The target was an XRE family transcriptional regulator from Sphingomonadales, or possibly one domain of it: MSGSRTITRDDDRLDNVHPGSILREDFLIGGEIPVEEVVEGAGIASERIEAILAEQAPVDANIDLRLARYFGISEGFFLGLQIDFDLEEERRAHGDELARIVTRAA

The starting design was an 81-residue minibinder: MDSQLEHFLLARKIAREKLGIVKGPEVPAVYDLLYAIARILREELGAEKDESVKSLISEALSKMLEEGKSIEEVKEWLKSQ

The predicted pose of the binder on its target:
Amino acid sequence: MSGSRTITRDDDRLDNVHPGSILREDFLIGGEIPVEEVVEGAGIASERIEAILAEQAPVDANIDLRLARYFGISEGFFLGLQIDFDLEEERRAHGDELARIVTRAA
Amino acid sequence: MDSQLEHFLLARKIAREKLGIVKGPEVPAVYDLLYAIARILREELGAEKDESVKSLISEALSKMLEEGKSIEEVKEWLKSQ
Repeated sequence: MSGSRTITRDDDRLDNVHPGSILREDFLIGGEIPVEEVVEGAGIASERIEAILAEQAPVDANIDLRLARYFGISEGFFLGLQIDFDLEEERRAHGDELARIVTRAA
Repeated sequence: MDSQLEHFLLARKIAREKLGIVKGPEVPAVYDLLYAIARILREELGAEKDESVKSLISEALSKMLEEGKSIEEVKEWLKSQ
């Protein structure tokens, strides 16, 4: 992280956003939906959903499709957030290594 | 940062500024739209995070929530901007 710049959006690296945090904070808490309704309505085992809400497990395609049907949202919403999370984790962990890769000429 | 995540977080911030914290039955539809908006802004318009982007996000939200437009209608409108 740049230590000498002011805290702005350009310099302020926010914590990465796991799809579980969106599901927990915005959908369940904001939507006033108890996790038990998601377990029952989307048919997702309690252990699986709780791990995602705790940000300890990824959203996979099966979970995404079940949540999309249950909430009436686009397929790929939560999986897309997972992809965003995974890419950002990788950039933070291996950014210098990735930057040395030269783009193939067309 | 020009990632899809950064655009999504910007869209969420603007939505919260316009609407307050979104609660209740509208949450799924609003967040579905915010993610779609973020993708369109990043991939099709080449938009940067600036005031014109905030205006587009605010107008897209109004079209869905105030005018009753579907997410697909709002996406089509946004692409035409």

The site centred on the target's hydrophobic Ile22, Phe27, Phe77 and Leu81, flanked by the acidic Asp26 and Asp84. The binder's first helix presented Gln4, Leu5, Phe8, Leu9, Arg12 and Arg16, and its second presented Val27, Pro28, Tyr31, Asp32 and Tyr35. All structures and binding changes here came from a computational model, and none was measured.

Swapping in Y35E was predicted to leave a far weaker binder. The binder's Tyr35 had lain against the target's Phe77, Gly80 and Leu81, hydrogen bonding to Asp84 and the Gly80 backbone. Glutamate kept only the Phe77 contact and brought a negative charge near Asp84, probably adding repulsion to the lost packing.

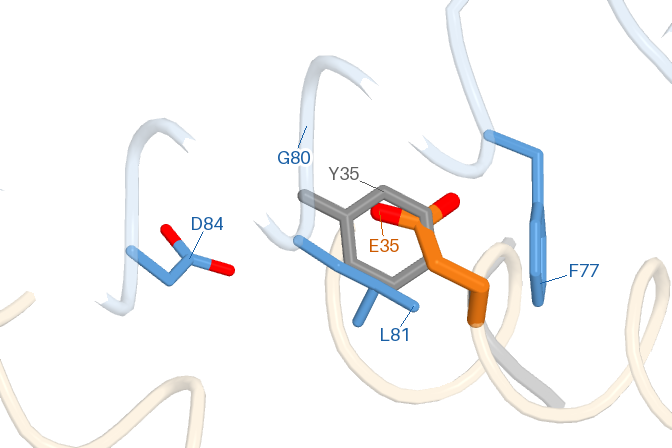
Y35E near the target's Phe77, Gly80, Leu81 and Asp84, with the old side chain gray, the new one orange and target residues blue. The close-ups each come from a single predicted structure, whose polar contacts are dashed; the description keeps to bonds found in a majority of the models.

The predicted effect of S3Q, Y35F and K49Y together was strongly negative. The model could not place this variant reliably. Binder Ser3 had only grazed target Arg91, and Lys49 had no lasting contact, so the missing Tyr35 hydroxyl was the natural suspect, though it was not isolated.

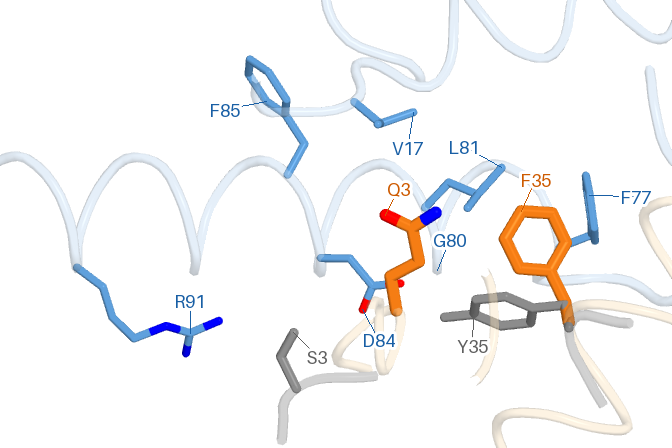
Y35F and S3Q overlaid on the earlier pose, with target Phe77, Asp84 and Arg91.

With K49V, the binder was expected to bind more strongly, and this variant became the running best. Neither lysine nor valine at this loop position held on to the target, so the contacts did not explain the gain.

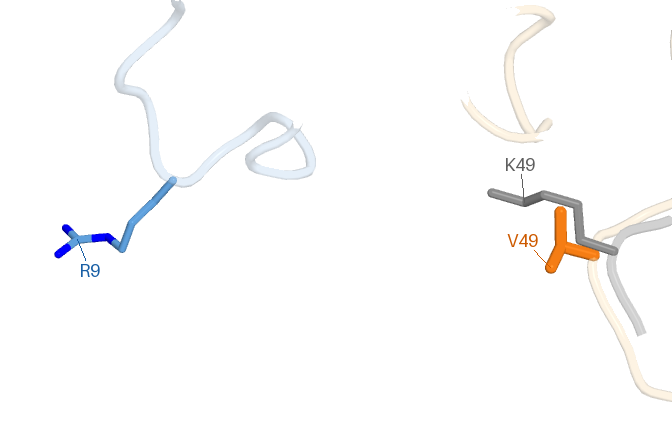
K49V, shown with the target's Arg9.

The binder bearing D2E, P25G and L33S fell far below the running best in the prediction. None of these positions engaged the target steadily, yet binder Gly24 and Tyr35 lost their hydrogen bonds to the backbones of target Gly30 and Gly80, and Val27 left Phe27. New contacts from binder Ser3 and Arg12 did not compensate. Replacing a rigid proline and a helical leucine may have loosened the scaffold.

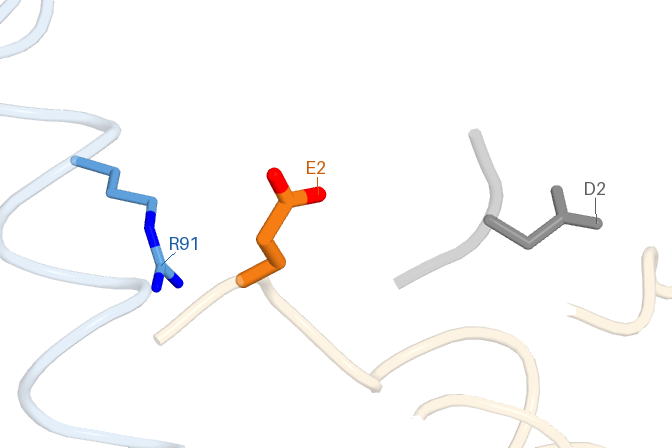
D2E near target Arg91, with the old binder overlaid on the new pose.

Introducing K13R, I14V and R39I gave a stronger predicted binder, and all three were carried forward alongside K49V. Positions 13 and 14, in the first helix, had no steady partner before or after. Binder Arg39, in the second, had formed a salt bridge with target Asp84, which isoleucine gave up. That bridge appeared dispensable, but the contacts did not reveal which mutation helped.

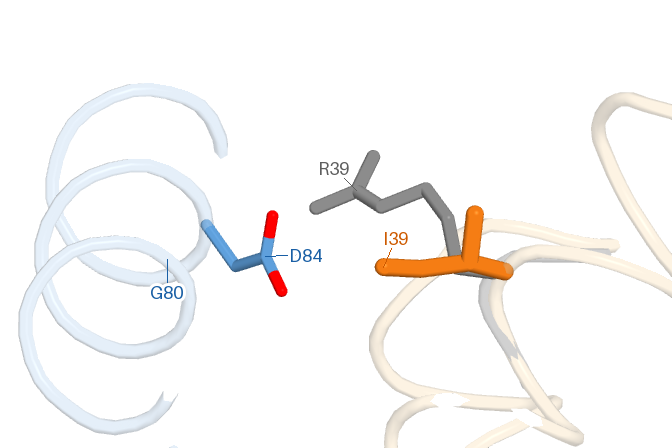
R39I beside the target's Gly80 and Asp84.

The computed effect of Y31F was about neutral, and it was not kept. Phenylalanine sat against the target's Ile22, Asp26, Phe27 and Phe77 as tyrosine had, losing the hydrogen bond to Asp26, while binder Val27 gained contact with that aspartate. The ring seemed to matter more than the hydroxyl here.

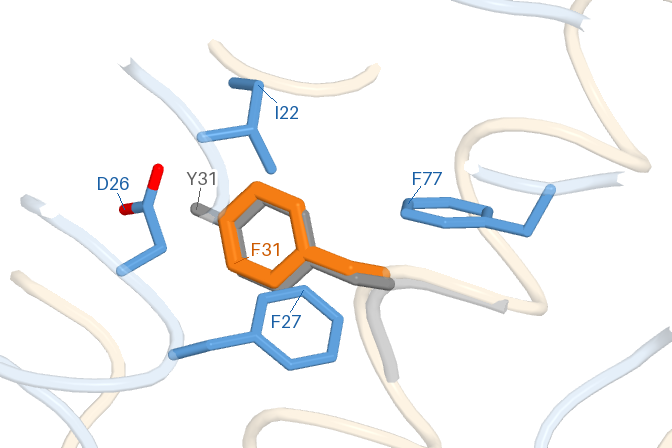
Y31F among target Ile22, Asp26, Phe27 and Phe77.

Given E6Q, I40V and I71K, the binder was predicted to bind much less strongly. Of the original residues, only Glu6 had even brushed the target, at Leu14. Nevertheless the pose shifted, and binder Gln4, Phe8 and Leu9 came away from target Asp84, Ile22 and Leu14, respectively, suggesting an indirect effect on the seating of the first helix.

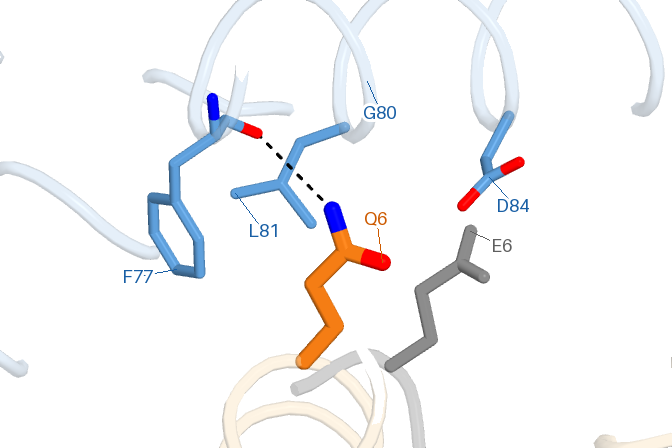
E6Q with target Phe77, Gly80, Leu81 and Asp84, the old binder overlaid on the new pose.

The variant carrying L9M, Y31W and Y35Q badly underperformed the running best in the model, which found no dependable placement for it. Binder Leu9 had covered target Leu14 and Val17, while both tyrosines had shared Phe77. A bulkier ring at 31 or the absence of one at 35 could each have spoiled the fit.

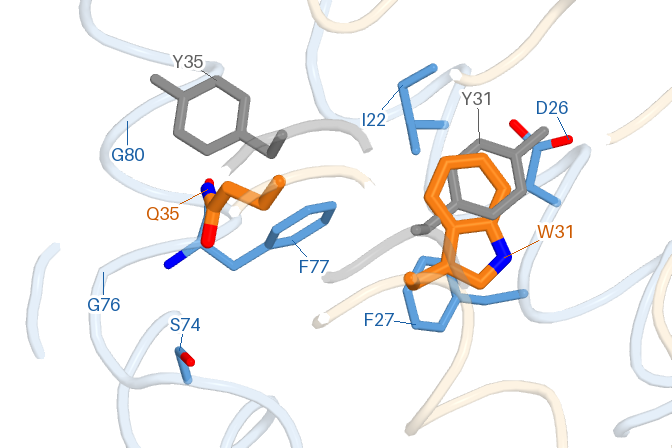
Y31W and Y35Q with target Ile22, Asp26, Phe27, Phe77 and Gly80.

Swapping in I71K alone left a weaker predicted binder. Ile71, in the fourth helix, had no steady target contact, and lysine only skimmed target Ser74. The pose moved again: binder Gln4, Phe8 and Arg12 found new interactions, but Leu9, Gly24 and Val27 lost theirs with target Leu14, Gly30 and Phe27. The isoleucine may have supported the binder's own fold, and its loss plausibly contributed to the earlier, larger drop.

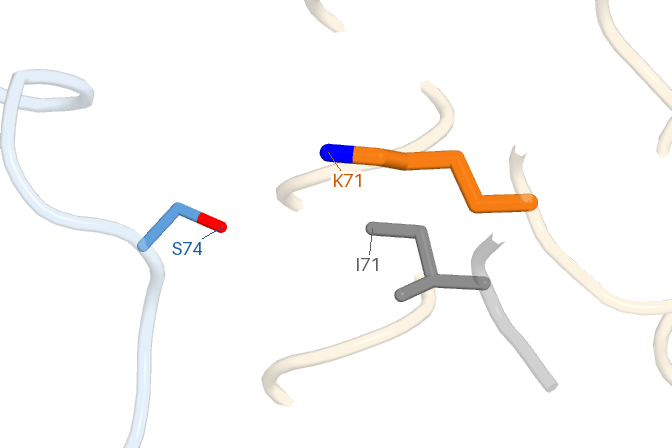
I71K near the target's Ser74.

The combined effect of E6Q, I21P and Y31F on predicted binding was roughly nil. Phe31 retained the ring's packing, Gln6 grazed target Arg13, and Pro21 stayed out of the interface. Binder Arg12 and Arg16 lost their salt bridges to target Asp26, perhaps offset by new contacts from binder Lys23 to Gly30 and Val27 to Asp26.

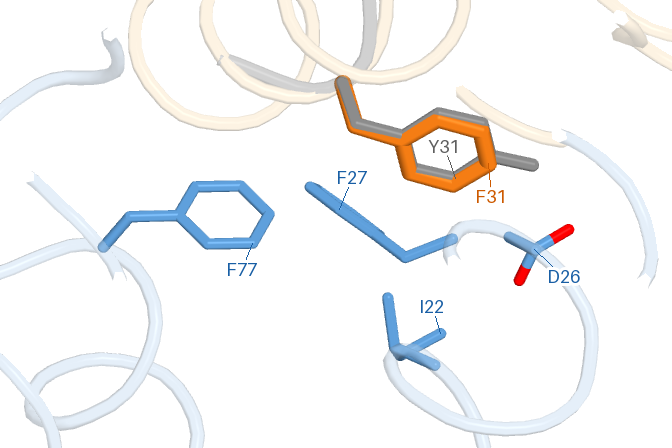
Y31F in this variant, with target Ile22, Asp26, Phe27 and Phe77.

Mutated by Y31F, K54R and K79R, the binder was expected to bind about as strongly as the running best. The new arginines, in the third and fourth helices, found no lasting partners, and Phe31 again preserved the aromatic packing. The salt bridges to target Asp26 lapsed once more and binder Leu9 left Val17, while Leu5 reached Glu88 and Val27 met Asp26. Neither this variant nor the previous one was kept.

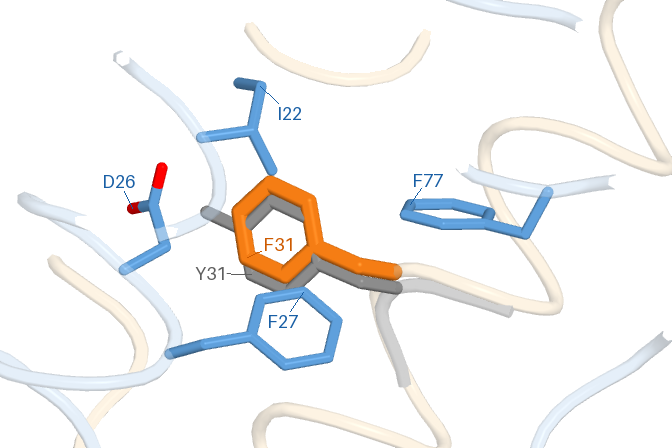
Y31F against the target's Ile22, Asp26, Phe27 and Phe77.

The binder bearing S3A, Y35K and I71V was computed to be far worse than the running best. Lys35 still touched target Phe77 and Leu81 but lost both the Gly80 and Asp84 hydrogen bonds, despite its complementary charge. Positions 3 and 71 made no steady contact, although binder Asp2 now approached the like-charged Asp84, and Gln4 and Leu9 lost packing. Removing the tyrosine was a likely, unproven cause.

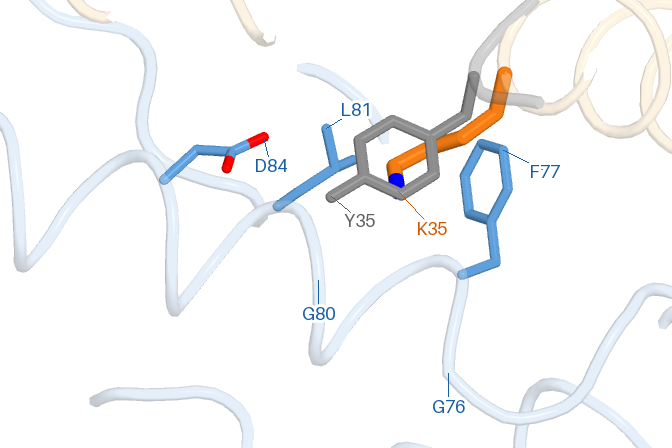
Y35K with target Phe77, Gly80, Leu81 and Asp84.

Substituting R16F weakened predicted binding. The binder's Arg16 had paired with target Asp26, and phenylalanine, unable to complement a carboxylate, found nothing else to hold.

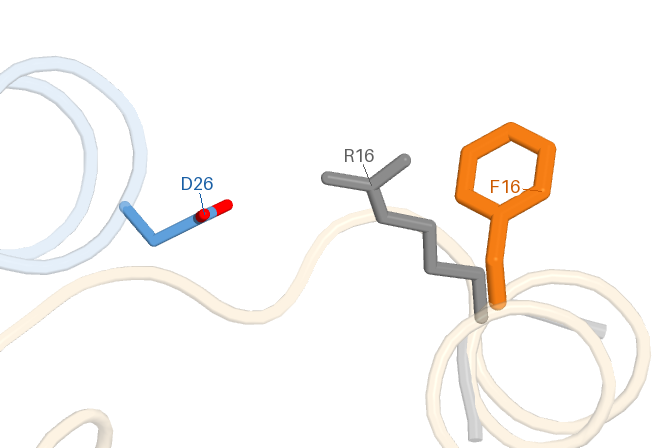
R16F near the target's Asp26.

The modelled effect of R12I was negative. One helical turn away, binder Arg12 had also bridged to Asp26, and isoleucine made no stable contact. Both results suggested a preference for positive charge here. Since some Y31F variants had shed these bridges at no net cost, the benefit may have included nearby charge as well as direct pairing.

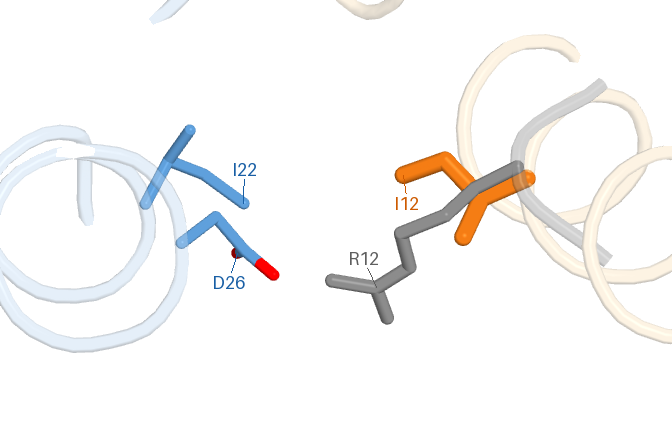
R12I near target Ile22 and Asp26.

With Q4L, the binder was predicted to bind less strongly. Binder Gln4 had rested against target Asp84, which leucine hardly reached. Binder Leu5 took up contact with Asp84 and Phe8 with Phe77, but Leu9 lost Leu14 and Val17, and Tyr35 lost its bond to Gly80. A polar side chain probably suited this acidic edge better.

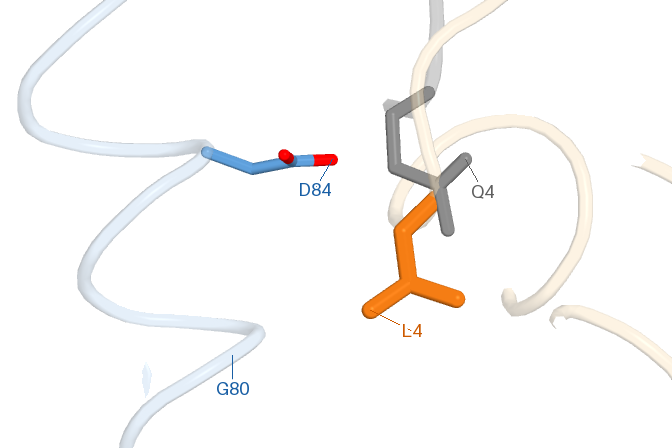
Q4L beside the target's Gly80 and Asp84.

The variant with L5Y, P28M and Y31A greatly underperformed the running best in the prediction and could not be positioned with confidence. Binder Leu5 had contacted target Leu14 and Val17, Pro28 had met Phe27 and Phe71, and Tyr31 had covered the central hydrophobic patch. Enlarging the first two and truncating the third offered several possible causes.

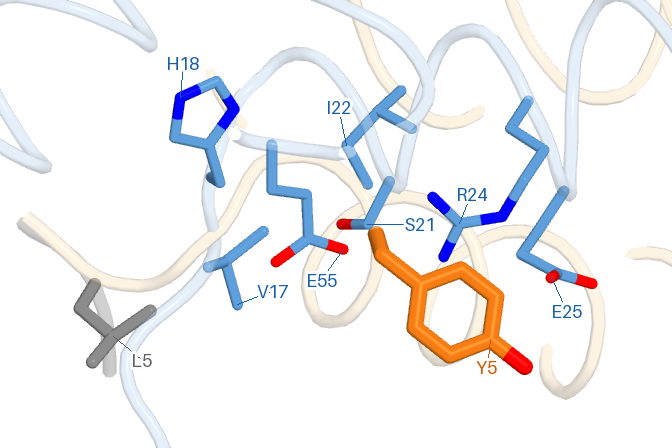
L5Y overlaid on the earlier pose, with target Val17, His18, Ser21 and Ile22.

Swapping in P28L left a far weaker predicted binder. Leucine still touched the target's Phe27 and Phe71, but the pose shifted: binder Gln4 moved from Asp84 to Phe77, Gly80 and Leu81, and Leu9 lost Leu14 and Val17. Proline's compact shape or backbone constraint, early in the second helix, probably helped set the binder's orientation.

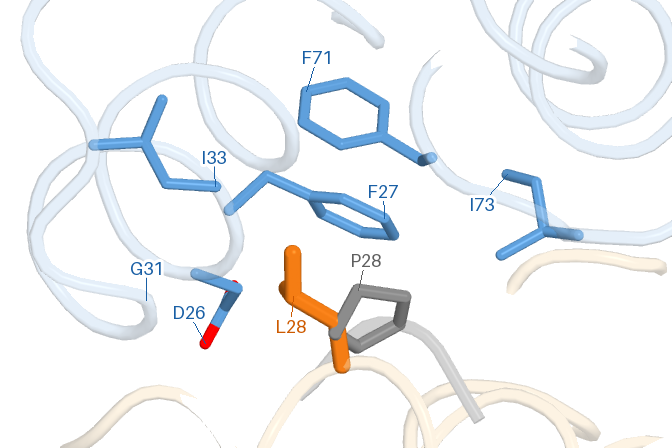
P28L with target Phe27, Gly31, Phe71 and Ile73.

The best design overall carried K13R, I14V, R39I and K49V, and its predicted binding was far better than that of the start, with a confidently modelled interface: MDSQLEHFLLARRVAREKLGIVKGPEVPAVYDLLYAIAIILREELGAEVDESVKSLISEALSKMLEEGKSIEEVKEWLKSQ

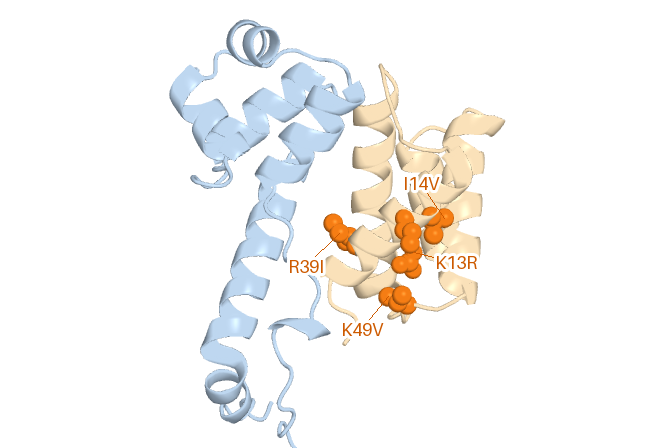
The final complex, with the target pale blue, the binder pale orange and the side chains that differ from the start as orange spheres.

For this target, the predictions favored aromatic rings on the binder's second helix. Position 35 did best as tyrosine, lying over target Phe77 and Leu81 and hydrogen bonding to Gly80 and Asp84, while position 31 accepted tyrosine or phenylalanine. They also favored proline at 28 against Phe27 and Phe71, arginines at 12 and 16 facing Asp26, and glutamine at 4 beside Asp84. The binder's hydrophobic Leu5, Phe8, Leu9 and Val27, with hydrogen bonds from Gly24 to target Gly30 and Asp32 to Ser74, completed the interface, though none was tested alone.

The predictions argued against replacing Tyr35, notably with an acid, and against leucine at 4 or 28, hydrophobic replacements for Arg12 or Arg16, and lysine at 71. None of the retained side chains touched the target steadily, so the modelled gains probably came from how the scaffold presented its existing binding face.